# Reading a nanobody interface on a phage tail fibre protein

The target is a phage tail fibre N-terminal domain-containing protein from the Klebsiella/Raoultella group: MSKKFSAILTAQGAERLAAAAVKGIPLGITHMAVGDGGGVLPVPSPDQTALINEQYRAPLNRLVIADQAANVIRAEMIMPSQAGGFWIREAALFDETGICLAVANLPESYKPLLAEGSGRFQVINIWLMVSQTADVQMIADPSVILATVEEVRRAGNNAKDYADDIVSTLENETREAITSAVSTAIREFWEAENPVGTVRFYSQHVDPNERYPWSTWTYTGENRTLRVAKSGRFERRRHRRQRYGHPAAGESSRRAG

The starting binder is a nanobody: QVQLQESGGGLEQPGGSLRLSCATSGVDFRIYLEGWYRQAPGKQRELVATFASSGSTEYADFVEGRFTISRDNAKNTVYLQMNGLRPEDTAVYYCHAFVYLPGEPGNRHYWGQGTQVTVSS

Numbering runs sequentially along each chain, with no antibody scheme. The target site combines helical residues between Ala11 and Val22, strand residues Ser6, Ile8, Leu9 and Met129, and loops around Pro46 and Gln132.

Each effect comes from comparing modelled interfaces, so structures and outcomes alike are computed, not measured. Every step alters the best nanobody so far, called the parent. The starting design has no reliable pose.

## 1. Position 98

Q: What does serine in place of Phe98, in CDR3, do?

A: It is expected to hurt. Neither version docks convincingly, so contacts cannot say why. Phe98 stays.

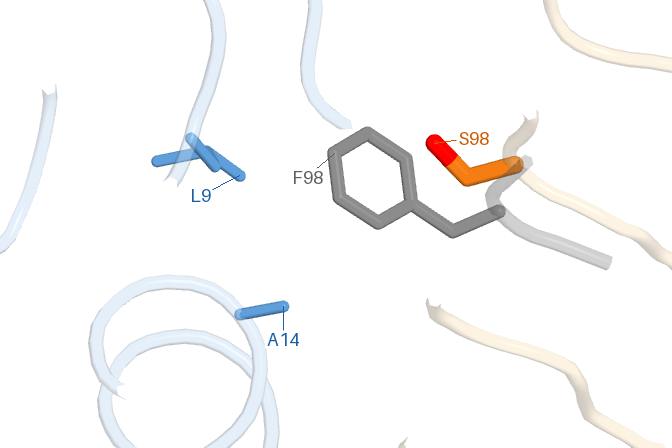
Serine in place of Phe98 near Leu9 and Ala14, with the old side chain gray, the new one orange and target residues blue. The close-ups each come from a single predicted structure, whose polar contacts are dashed; the text follows the consensus of the predictions, so the two can differ.

## 2. Position 32

Q: How does arginine in place of Tyr32, in CDR1, fare?

A: The predicted effect is negative. Again neither version has a dependable pose to interpret, and the parent stands.

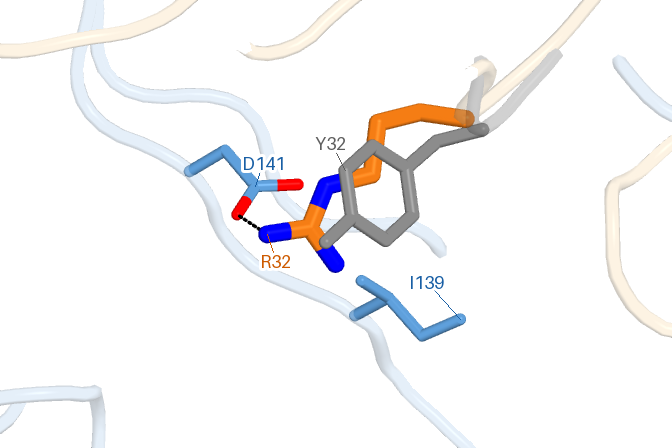
Arginine in place of Tyr32 near target Ile139 and Asp141, with the old binder laid onto the new pose.

## 3. Positions 58, 105 and 106

Q: What comes of aspartate in place of Glu58 in CDR2, with glycine in place of Pro105 and isoleucine in place of Gly106 in CDR3?

A: Together they are expected to help greatly. A credible pose emerges: Asp58 rests against target Ala19 and Val22, the Gly105 backbone hydrogen-bonds to target Ser6, and Ile106 grazes target Ile8. Exchanging proline for glycine frees the backbone, which may help CDR3 meet the strand, but no single substitution can be credited. All three carry forward.

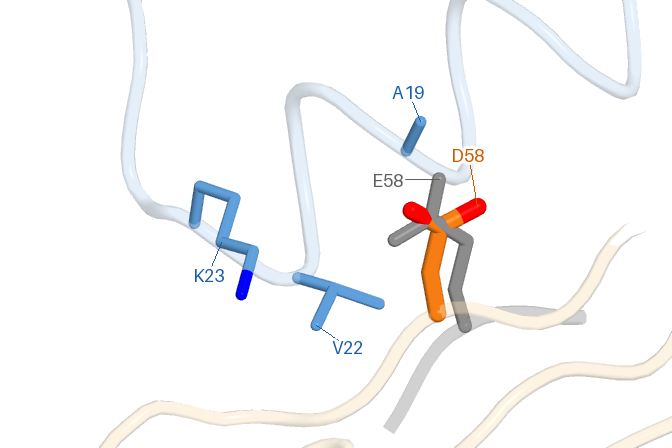
Aspartate in place of Glu58, with target Ala19, Val22 and Lys23.

## 4. Positions 52, 58 and 100

Q: What about tyrosine in place of Ala52 and glutamate in place of Asp58 in CDR2, plus aspartate in place of Tyr100 in CDR3?

A: The predicted effect is strongly negative. In the parent, Ala52 touches target Glu15, Asp58 meets Ala19 and Val22, and Tyr100 lies against Ile8 and Pro46. The variant has no reliable pose. Crowding at the helix or a charge on a nonpolar patch could be responsible, but the effects cannot be separated. None is kept.

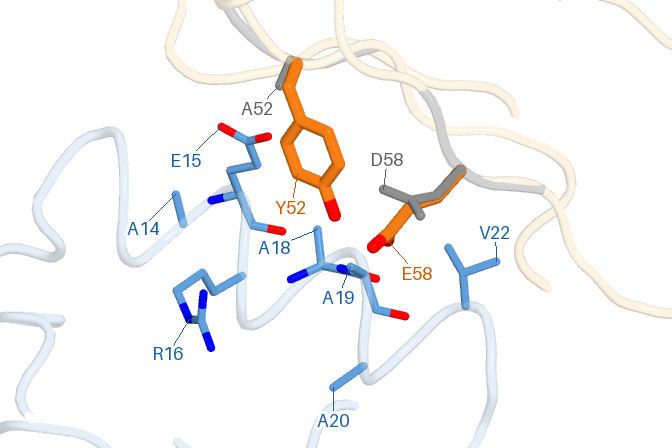
Tyrosine in place of Ala52 and glutamate in place of Asp58, overlaid on the parent's pose near target Glu15, Ala19 and Val22.

## 5. Position 104

Q: Does arginine in place of Glu104, in CDR3, matter?

A: It is expected to hurt. Neither side chain touches the target consistently, so contacts leave the cost of this charge reversal unexplained. Glu104 remains.

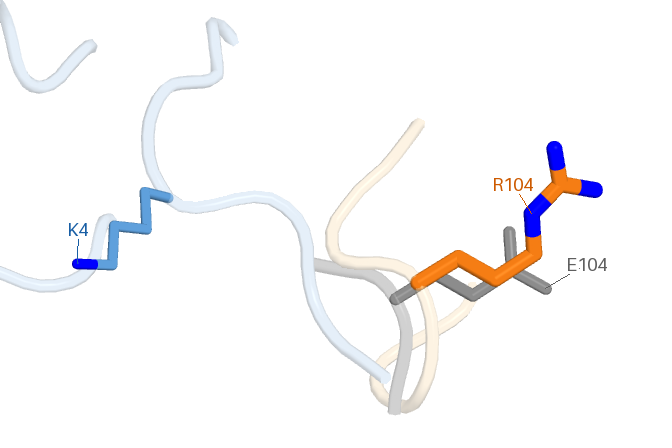
Arginine in place of Glu104, with target Lys4.

## 6. Position 107

Q: What happens with serine in place of Asn107, in CDR3?

A: A large negative effect is predicted. Asn107 packs against target Ile8 and hydrogen-bonds to the Leu9 backbone, whereas the serine variant fails to dock convincingly. Serine may be too short to reach the strand. Asparagine stays.

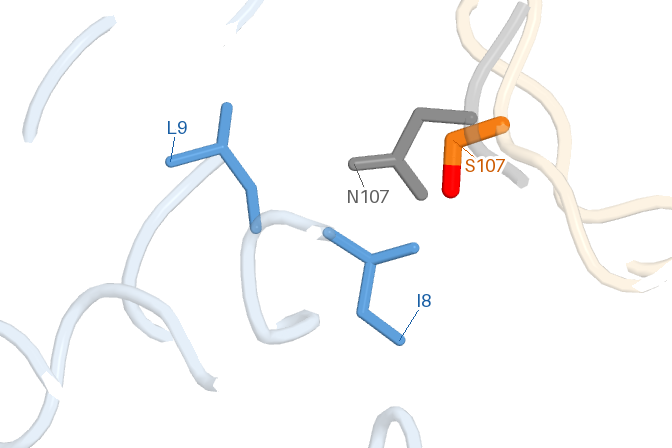
Serine in place of Asn107, overlaid on the parent's pose beside target Ile8 and Leu9.

## 7. Position 54

Q: What does threonine in place of Ser54, in CDR2, bring?

A: It is expected to hurt badly. Both hydroxyls hydrogen-bond to target Glu15, so the contacts do not account for the loss. The extra methyl might strain the loop. Ser54 is retained.

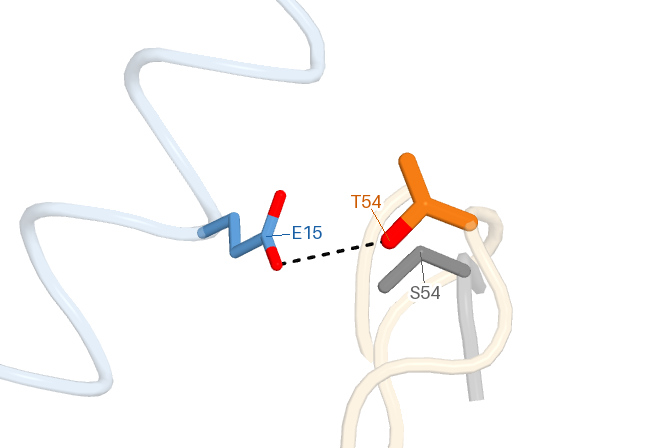
Threonine in place of Ser54, with target Glu15.

## 8. Position 32

Q: In the current parent, how does arginine in place of Tyr32 fare?

A: The predicted effect is sharply negative. Tyr32 hydrogen-bonds to the target's Leu9 backbone and contacts Leu9, Thr10, Ala11, Ala14 and Pro46. With arginine, the pose becomes unreliable, plausibly because this largely nonpolar patch accommodates charge poorly. The parent is unchanged.

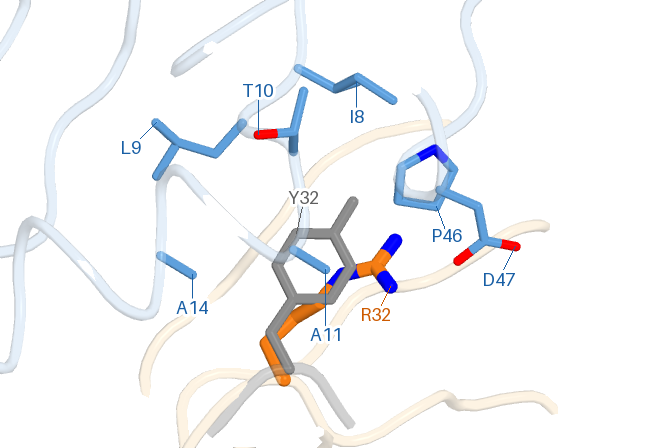
Arginine in place of Tyr32, with target Leu9, Ala11, Ala14 and Pro46.

## 9. Position 109

Q: What follows from leucine in place of His109, in CDR3?

A: Essentially no change is predicted. His109 hydrogen-bonds to the target's Val130 backbone and leans on Ser131. Leucine cannot make that side-chain bond and, in a shifted pose, only brushes target Ser131 through Asp135. Histidine's bond therefore seems dispensable, but with no gain, His109 stays.

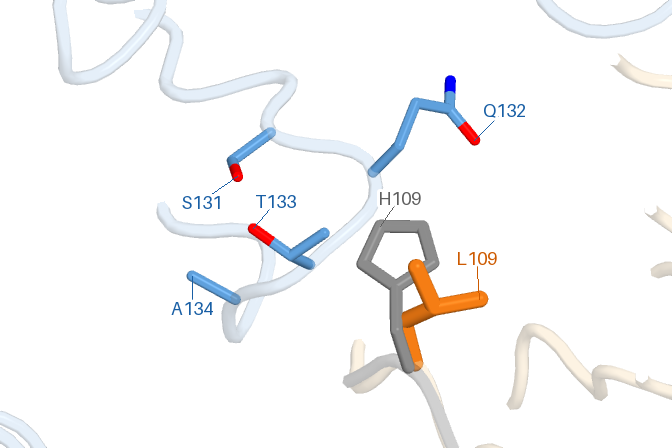
Leucine in place of His109 near target Ser131 through Ala134, with the old binder laid onto the new pose.

## 10. Position 107

Q: What is the effect of lysine in place of Asn107?

A: It is expected to do considerable harm. Asparagine's contacts with target Ile8 and Leu9 give way to an uncertain pose. A long, charged chain probably cannot mimic a compact amide against the strand, and it is discarded.

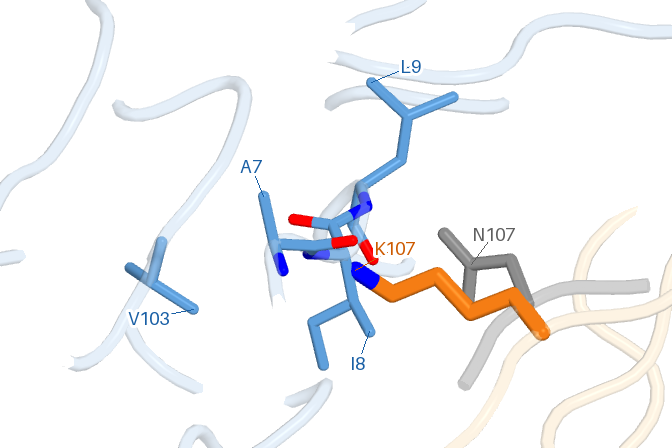
Lysine in place of Asn107, overlaid on the parent's pose near target Ala7, Ile8 and Leu9.

## 11. Position 54

Q: How does arginine in place of Ser54 turn out?

A: The predicted effect is strongly negative. Serine hydrogen-bonds to target Glu15, and although arginine could in principle pair with that acid, no dependable pose results. Taken with threonine, this suggests little tolerance for added bulk. Serine remains.

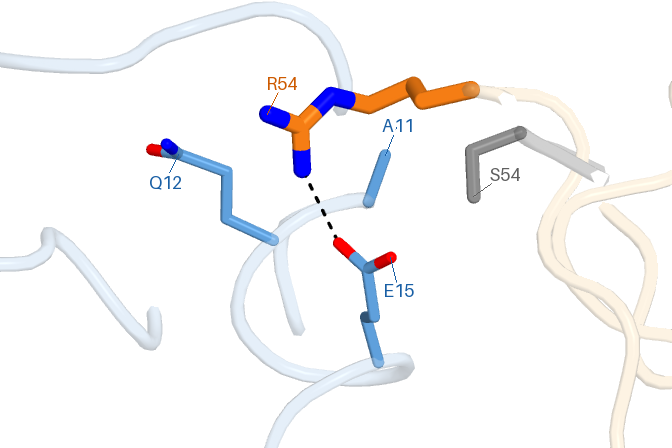
Arginine in place of Ser54, with target Ala11, Gln12 and Glu15.

## 12. Position 32

Q: What does leucine in place of Tyr32 do?

A: It is expected to help greatly. Leucine gives up tyrosine's bond to the target's Leu9 backbone and keeps only the packing against Ala11 and Pro46. Elsewhere, binder Tyr100 gains a hydrogen bond to the target's Pro44 backbone, while binder Arg30 leaves Pro46. A smaller nonpolar side chain may let the neighbouring loops settle better, despite touching less itself. This becomes the parent.

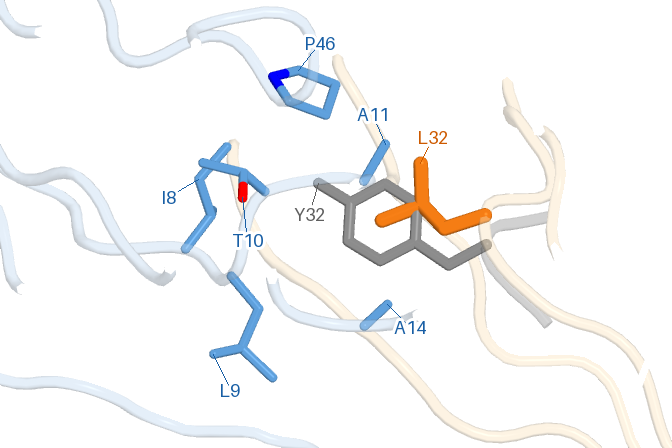
Leucine in place of Tyr32, with target Leu9, Ala11, Ala14 and Pro46.

## 13. Position 100

Q: What comes of tryptophan in place of Tyr100?

A: The predicted effect is neutral. Tryptophan keeps the packing against target Ile8 and Pro46 but lacks the bond to Pro44. Either that bond matters little or the larger ring compensates. Tyr100 stays.

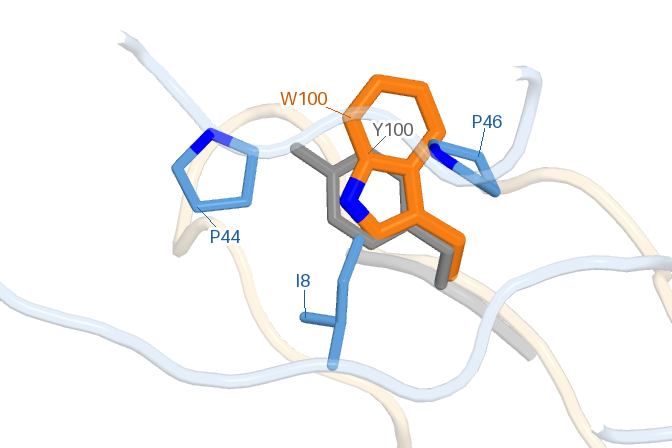
Tryptophan in place of Tyr100, with target Ile8, Pro44 and Pro46.

## 14. Position 107

Q: How does threonine in place of Asn107 fare?

A: It is expected to hurt substantially. Threonine still touches target Ile8 but loses both the packing and the backbone bond at Leu9, and binder Leu32 parts from target Ala11. As with serine and lysine, the likely problem is the missing amide. Asn107 is kept.

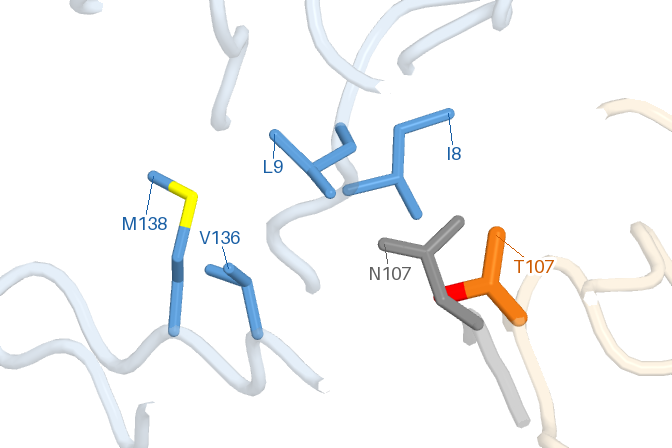
Threonine in place of Asn107, with target Ile8, Leu9, Val136 and Met138.

## 15. Position 109

Q: What happens with aspartate in place of His109?

A: The predicted effect is positive. In this parent, histidine merely rests against target Gln132. Aspartate packs against Ser131 and Gln132 and hydrogen-bonds to Ser131 and the Gln132 backbone. Binder Leu33 also reaches target Thr133, and framework Trp111 bonds to Gln132. A short hydrogen-bond acceptor appears to suit this polar loop better than histidine or leucine. Asp109 carries forward.

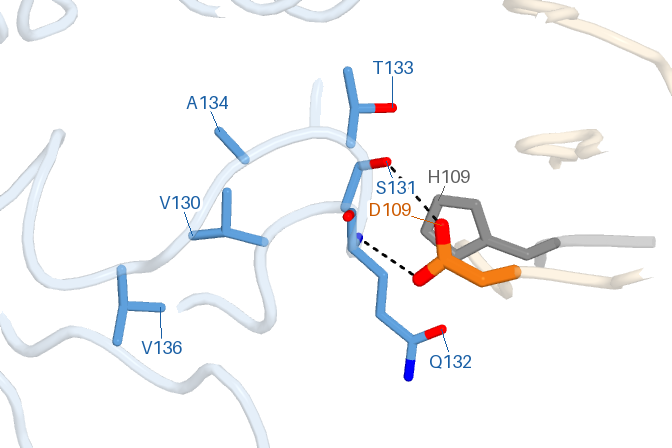
Aspartate in place of His109, with target Ser131, Gln132 and Thr133.

## 16. Position 100

Q: What does leucine in place of Tyr100 bring?

A: It is expected to hurt. Leucine still meets target Ile8 and Pro46 but loses the Pro44 bond. Binder Arg30 and Phe98 gain contacts with target Pro46 and Val130 respectively, while binder Leu33 and Tyr37 release target Thr133, and binder Gly105 releases target Ser6. Since tryptophan lacks the Pro44 bond without penalty, the broad aromatic ring seems to be what matters. Tyr100 remains.

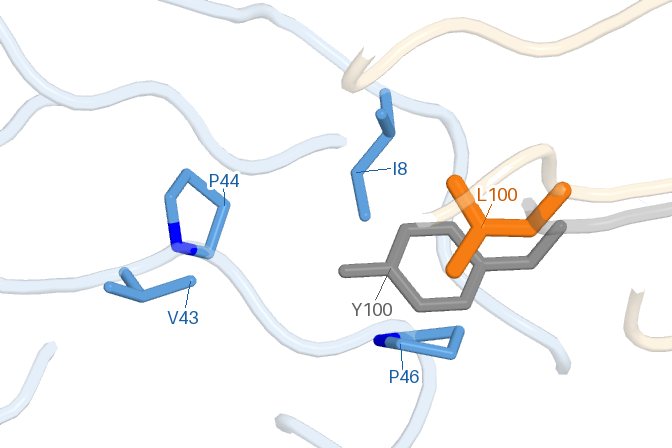
Leucine in place of Tyr100, with target Ile8, Val43, Pro44 and Pro46.

## What this target wants

The best design comes from step 15 and carries Leu32, Asp58, Gly105, Ile106 and Asp109: QVQLQESGGGLEQPGGSLRLSCATSGVDFRILLEGWYRQAPGKQRELVATFASSGSTDYADFVEGRFTISRDNAKNTVYLQMNGLRPEDTAVYYCHAFVYLPGEGINRDYWGQGTQVTVSS

Its interface is confidently modelled, and it is predicted to be far better than the start.

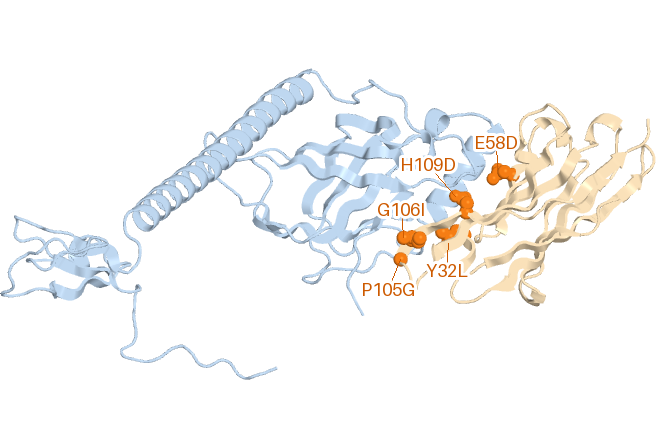
The final complex, with the target pale blue, the binder pale orange and side chains that differ from the start as orange spheres.

Along the target's Ser6 to Leu9 strand, the predictions favor asparagine at binder position 107, with Gly105 supplying a backbone bond. Around target Pro46, they favor leucine at 32 and an aromatic ring at 100. Target Glu15 is best met by a small serine at 54, and the Ser131 to Thr133 loop by aspartate at 109. Asp58 meets the target helix, though its benefit is seen only together with Gly105 and Ile106.

Other modelled contacts complete the interface without being tested individually in this pose. Binder Arg30 forms a salt bridge with target Asp47, and binder Ser56 bonds to Glu15. Binder Leu33, Leu47, Thr50, Ala52 and Phe98 pack along the helix, while binder Tyr37, His96 and Trp111 engage target Gln132 or Thr133.

The predictions argue against arginine at binder positions 32, 54 and 104, threonine at 54, serine at 98, leucine at 100, and serine, lysine or threonine at 107.